Side-chain swaps in a minibinder against a DUF35 protein

The target is a DUF35 domain-containing protein from Sulfolobaceae.

Target sequence: MDGIPLLFKYSVPDKLYEKFWEGLKKGEIYTTKCKKCNTLYYPPRKDCEKCMSSDMEWVKLSNEGILMTYSIVKQKPQGFENYSDYTVGIARNSDGANLMCWVKGEAKVGKKVRLTTDGQRVICEVIK

Starting binder, the first reference: GEYAEMRREFIIILAQLLQQARERGNKELIRIVAEQFLNWFAFFGGFDSEEYREARRFFEEIQ

Computed backbone of the complex, before any changes:
Amino acid sequence: MDGIPLLFKYSVPDKLYEKFWEGLKKGEIYTTKCKKCNTLYYPPRKDCEKCMSSDMEWVKLSNEGILMTYSIVKQKPQGFENYSDYTVGIARNSDGANLMCWVKGEAKVGKKVRLTTDGQRVICEVIK
Amino acid sequence: GEYAEMRREFIIILAQLLQQARERGNKELIRIVAEQFLNWFAFFGGFDSEEYREARRFFEEIQ
């Protein structure tokens, strides 16, 4: 199917997110920000839905945040019945991004967290 | 590949957070969780997918 280049070009697998995944492996959280309107996205995206620009820049997120909400997962979905209970949440970091994370430590709304990673997931480590 | 399994895990977790926010009746938290759900859904499935458009319509209805 060489005759429909627009469809193939627009459906090319997104290697643009490689910086995000490689960043996590290095213990760093990268995302994208619109250069025109400064809207910060998380997770990263390659275009801005507010101003329709594709002029995005990669930025490193601050690892300081506040836990906005959390839930202890006790009712496992089908296929996860043997998993131990775990805590998930959303932190708002000092750059203003909201990040889904796995919470380690005593989860309580409003607690300070440090945003770390295990190489695949963002971890919210509660600061005592 | 490996992103398909991560997609399922992320979506399940975000659905749990969304259910909790709705049970508490906290509109700001519902919005925050719904935006995270939508963004991760699009990240794994594409911003021009029918699943993304369906999810976006759903979240517009609960705002």

All structures and effects here come from prediction, not measurement, and real binding may differ.

Annotation for L17E with R56I: predicted to be strongly affinity-reducing. Binder L17, on helix 1, lies against target Y70, S71, V88, G89 and I90. Glutamate hydrogen-bonds to S71 but gives up most of that packing, and the pose shifts. On binder helix 3, R56I removes a salt bridge to target E49. Burying a charge and breaking an ion pair could both be costly.

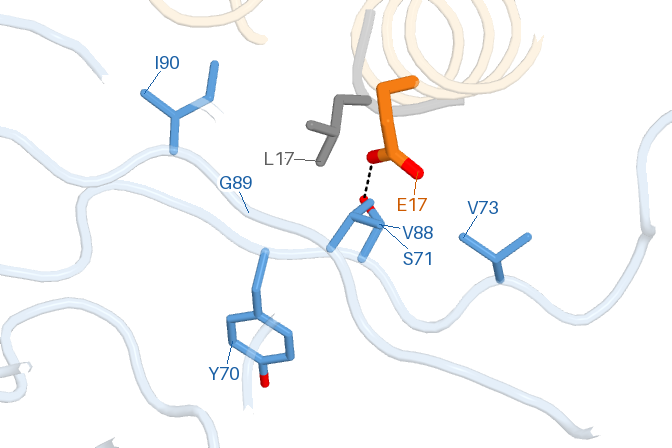
L17E with target Y70, S71, V88 and I90, showing the old side chain in gray, the new in orange and target residues in blue. These views use one predicted model apiece and draw its polar contacts as dashes; some don't hold up in repeat predictions, and the text doesn't count them.

The L17Q, N39D, F47G variant is compared with the reference, and its predicted binding is worse. Binder Q17 trades nonpolar packing for hydrogen bonds to target S71 and the V88 backbone. Binder D39 pairs with target R45 but sits near the like-charged E49, while F47G removes a ring from R45. Polar bonds may be poor compensation for the lost packing.

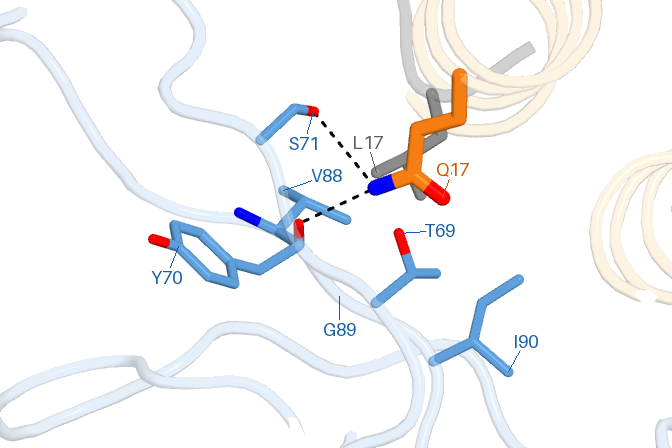
L17Q beside target Y70, S71, V88 and I90.

Modeled here are F10H and F44L, which appear to impair binding. Histidine keeps the phenylalanine's contacts with target M100 and W102, though a more polar ring may suit them less. On binder helix 2, residue 44 moves from target W21 to F8 and makes a backbone hydrogen bond with V12. Binder Q16 and Q20 lose their hydrogen bonds to the target.

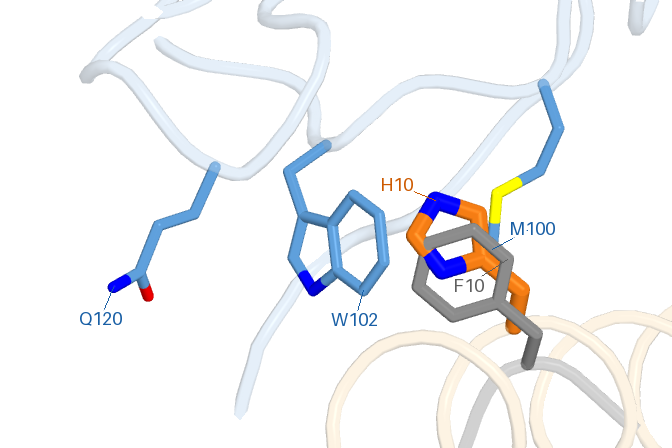
F10H with target M100, W102 and Q120.

Annotation for M6E, L14F and F47M: predicted to be affinity-enhancing. Binder residue 6 leaves target W21 and Q120, residue 47 now only grazes target R45, and the pose shifts. Binder F14 stays on target M100, where an aromatic ring may fit well, and binder R24 gains a hydrogen bond to target T69. No single swap can be credited. This variant becomes the reference.

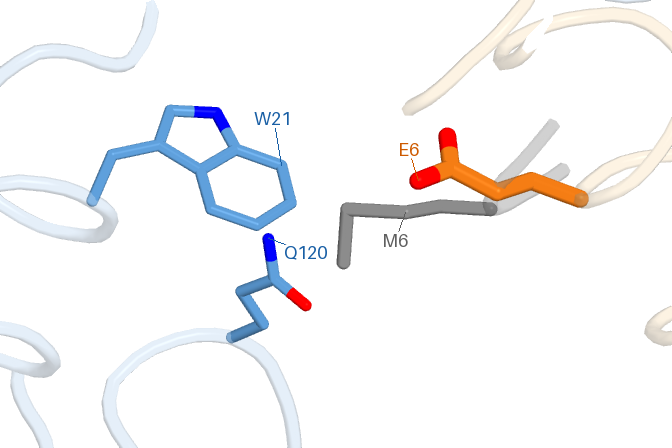
M6E with target W21 and Q120.

Set against the new reference, the E9K, F44P, F58H variant is predicted to bind far worse. Reversing the charge of binder E9 removes its salt bridge to target R121. Proline at binder position 44 may disturb helix 2, and the neighboring F43 loses target Y17 and F20 as the pose moves. Binder residue 58 has no lasting target contact in either form.

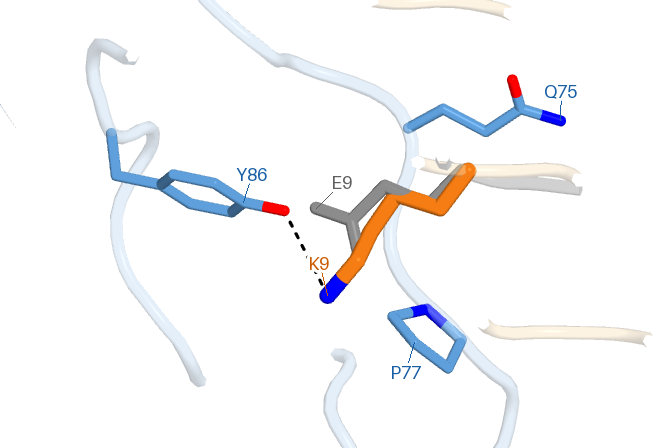
E9K near target Q75, P77 and Y86, with the old binder laid onto the new pose.

The model for I32V, F43G and F58E suggests severely impaired binding. Binder F43, on helix 2, nestles among target Y17, F20, W21, P43 and P44. Glycine vacates this aromatic and proline-lined pocket, a plausible source of the loss. The shorter binder V32 also loses target I90, while residue 58 remains off the interface.

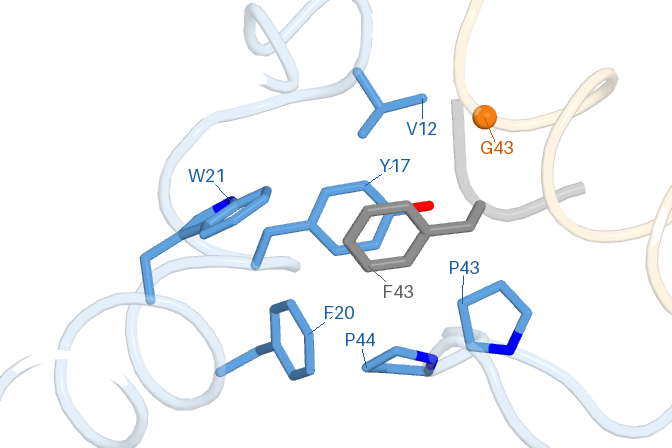
F43G among target Y17, F20, W21, P43 and P44.

Annotation for Q36S with F44M: affinity-enhancing in the prediction. Binder Q36 hydrogen-bonds to the target backbone at Y42, N98 and M100, and serine gives all of that up, so its contacts do not explain the gain. Binder M44 settles against target F8, where the phenylalanine only brushed S11 and P13, and binder E28 gains a salt bridge to target R92. Both swaps enter the reference.

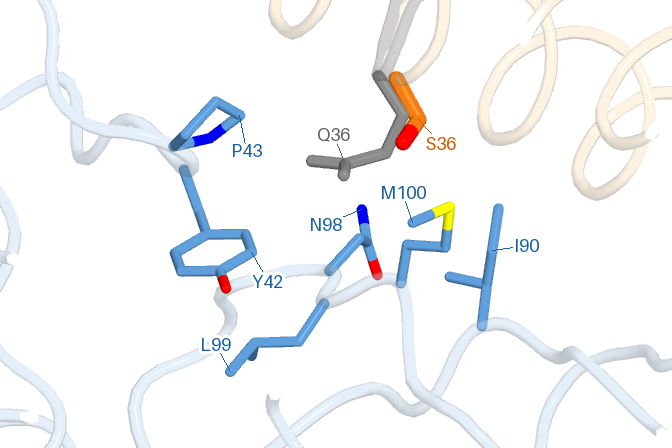
Q36S with target Y42, I90, N98 and M100.

The E2N, I13V variant is judged worse than the reference in computed binding. Binder residue 2, in the opening loop, makes no stable contact either way, and residue 13 keeps target V88. Valine may fill the space less well, but the contacts show no clear cause.

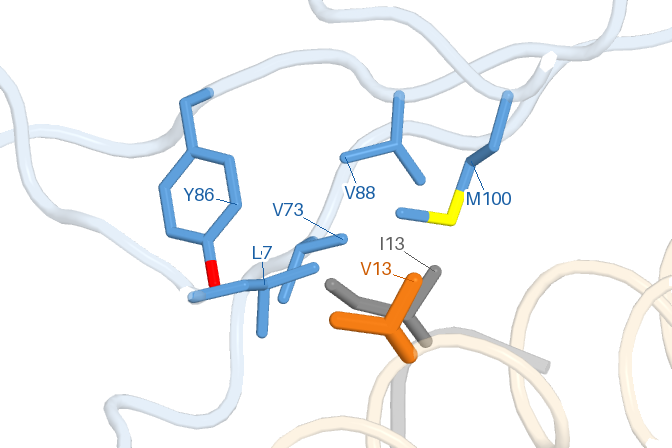
I13V near target Y86, V88 and M100.

Modeled together, I12M, L17Y and F43K appear to impair binding greatly. In the reference, binder I12 rests on target Q75 and P77, while binder L17 and F43 occupy separate nonpolar patches. The variant cannot be placed reliably, so its contacts are unknown. Tyrosine may crowd one patch while lysine brings charge into the other.

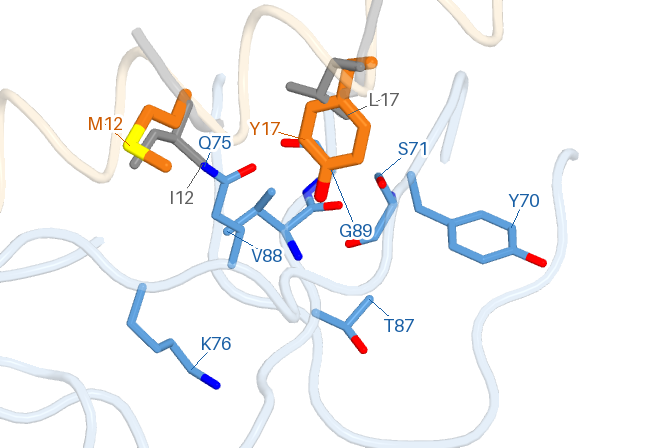
L17Y and I12M near target Y70, S71, Q75 and V88, with the variant laid onto the earlier pose.

Annotation for E9L with A42I: expected to be affinity-reducing. Binder residue 9 keeps target P77 and trades L7 for I4, but loses its hydrogen bond to Y86. Binder I42 meets target R45 more fully than alanine does. The added packing may not repay the lost polar bond.

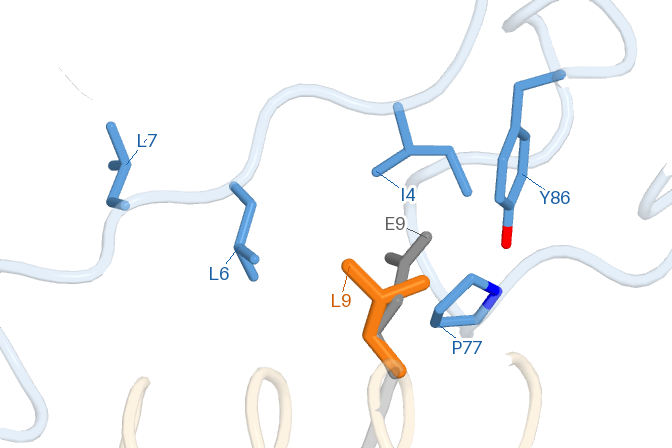
E9L with target I4, L7, P77 and Y86.

The R24L, E28R, L29V variant is weighed against the reference, and its predicted binding is worse. Binder residue 24 loses its hydrogen bond to target T69 and its contact with V109. E28R turns a salt bridge with target R92 into a likely repulsion, and binder V29 keeps target T69 but no longer reaches M68. Any of these could contribute.

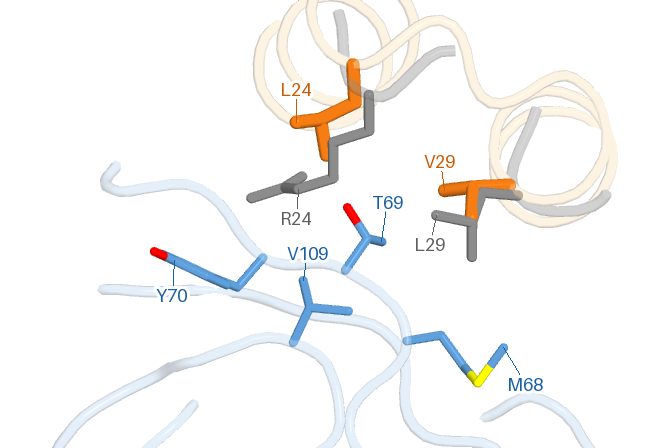
L29V and R24L beside target M68, T69, Y70 and V109.

Modeled in this case are F10Q and L29V, which appear to impair binding sharply. Binder F10 touches target L7, F8 and M100, and glutamine holds none of them. Binder V29 again loses target M68, and binder M44 slips off target F8. The previous variant shares L29V and falls less far, which hints that polarity at binder position 10 is costly.

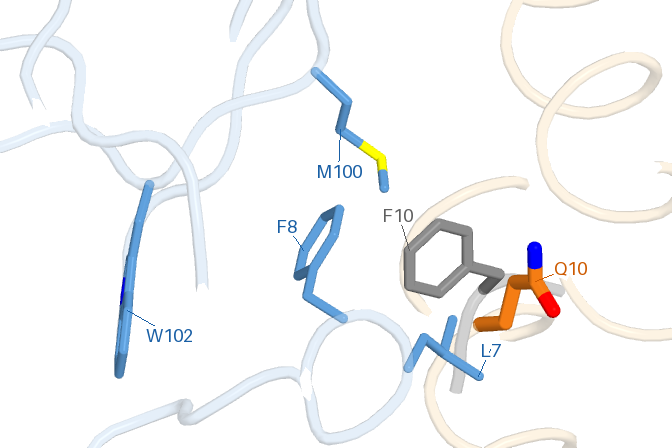
F10Q with target L7, F8, M100 and W102.

Annotation for Q20S, W40L and F43L: predicted to be affinity-reducing. Binder S20 trades packing on target S71 for hydrogen bonds to T69 and the Y70 backbone. However, binder L40 loses target F8 and Y42, and binder L43 loses target P43 while keeping the rest of its pocket. Leucines probably cover this broad surface less well than aromatic rings.

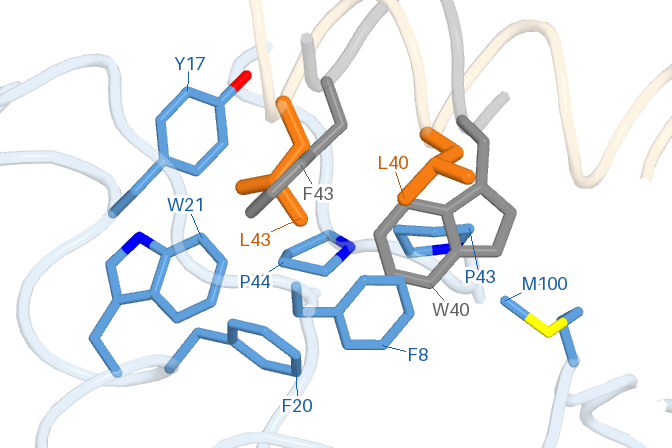
F43L and W40L among target F8, Y17, F20, W21 and P43.

Against the reference, the E2R, F10I, Q16S variant has better computed binding. Binder Q16 only skims target residues 71 to 75, whereas serine hydrogen-bonds to target S71 through both side chain and backbone, perhaps seating helix 1 more snugly. Binder R2 just reaches target P13 and D14. Binder I10 stays nonpolar but retains only a light touch on target M100, which binder W40 now contacts. All three swaps carry into the reference.

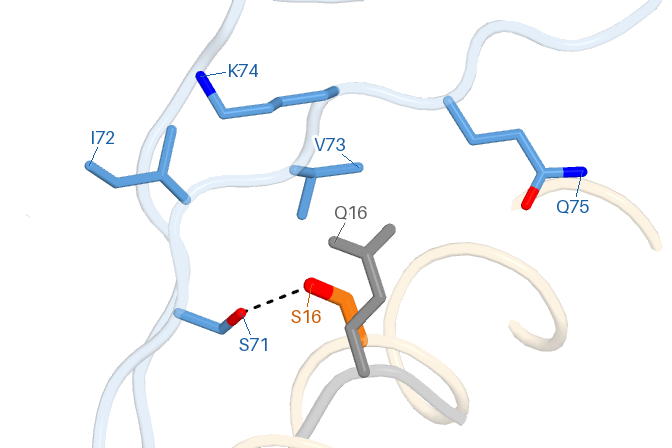
Q16S alongside target S71, I72, V73, K74 and Q75.

In the model, Y3K with E5L appears to impair binding. Binder residue 3 loses a faint contact with target P13, while residue 5, previously free, meets target F80. Binder M44 loses target F8, which may outweigh the new contact.

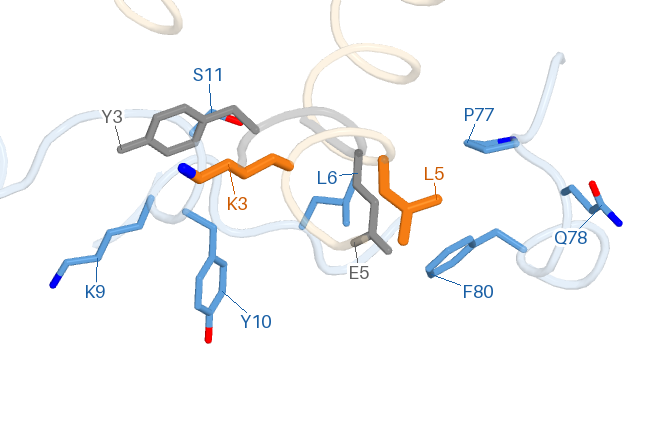
Y3K and E5L near target Y10, S11, P77 and F80.

Annotation for A4E, E5L and Q20N: computed to be affinity-reducing. Binder residue 4 stays off the target, and binder L5 now finds target Y10. Binder N20 exchanges packing on target S71 for a hydrogen bond to T69. Binder M44 again leaves target F8, a possible cost in both E5L variants.

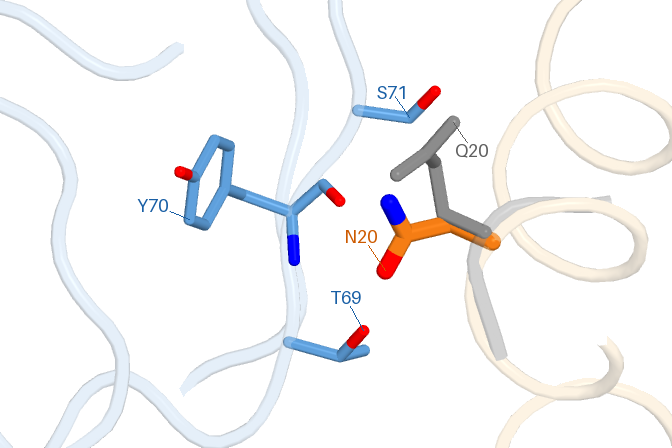
Q20N beside target T69, Y70 and S71.

The best design overall carries E2R, M6E, F10I, L14F, Q16S, Q36S, F44M and F47M. It is predicted to bind far better than the start, with a confidently modeled interface.

Final sequence: GRYAEERREIIIIFASLLQQARERGNKELIRIVAESFLNWFAFMGGMDSEEYREARRFFEEIQ

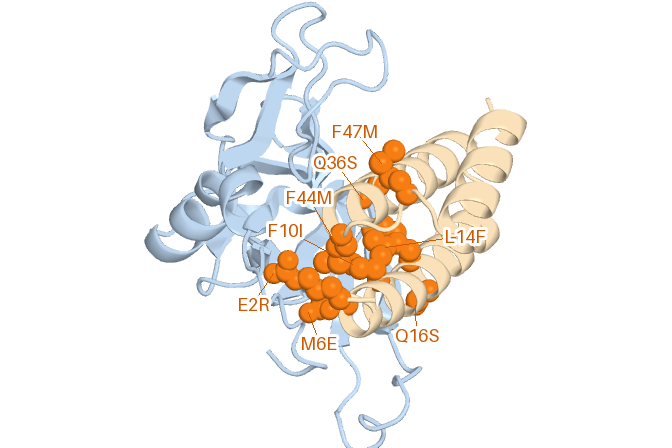
The whole final complex, with the target pale blue, the binder pale orange and side chains that differ from the start as orange spheres.

The predictions favor a binder that covers two nonpolar patches, although grouped swaps make each position's role an inference. On the target's strands, around V88, I90 and M100, they favor binder I13, F14, L17, I32 and V33, with binder L29 reaching target M68. On the patch formed by target F8, Y17, F20, W21, Y42 and P43, they favor large aromatics at binder positions 40 and 43 and methionine at 44. Binder position 10 seems best kept nonpolar.

Around these patches, the favored design has polar links from binder S16 to target S71, binder R24 to target T69, and binder R56 to target E49, and it keeps glutamate at binder positions 9 and 28. The predictions disfavor variants that make binder position 17 polar or bulky, shrink the aromatics at 40 and 43, put proline at 44, or bring like charges together. Extra hydrogen bonds generally fail to rescue a variant that gives up this core packing.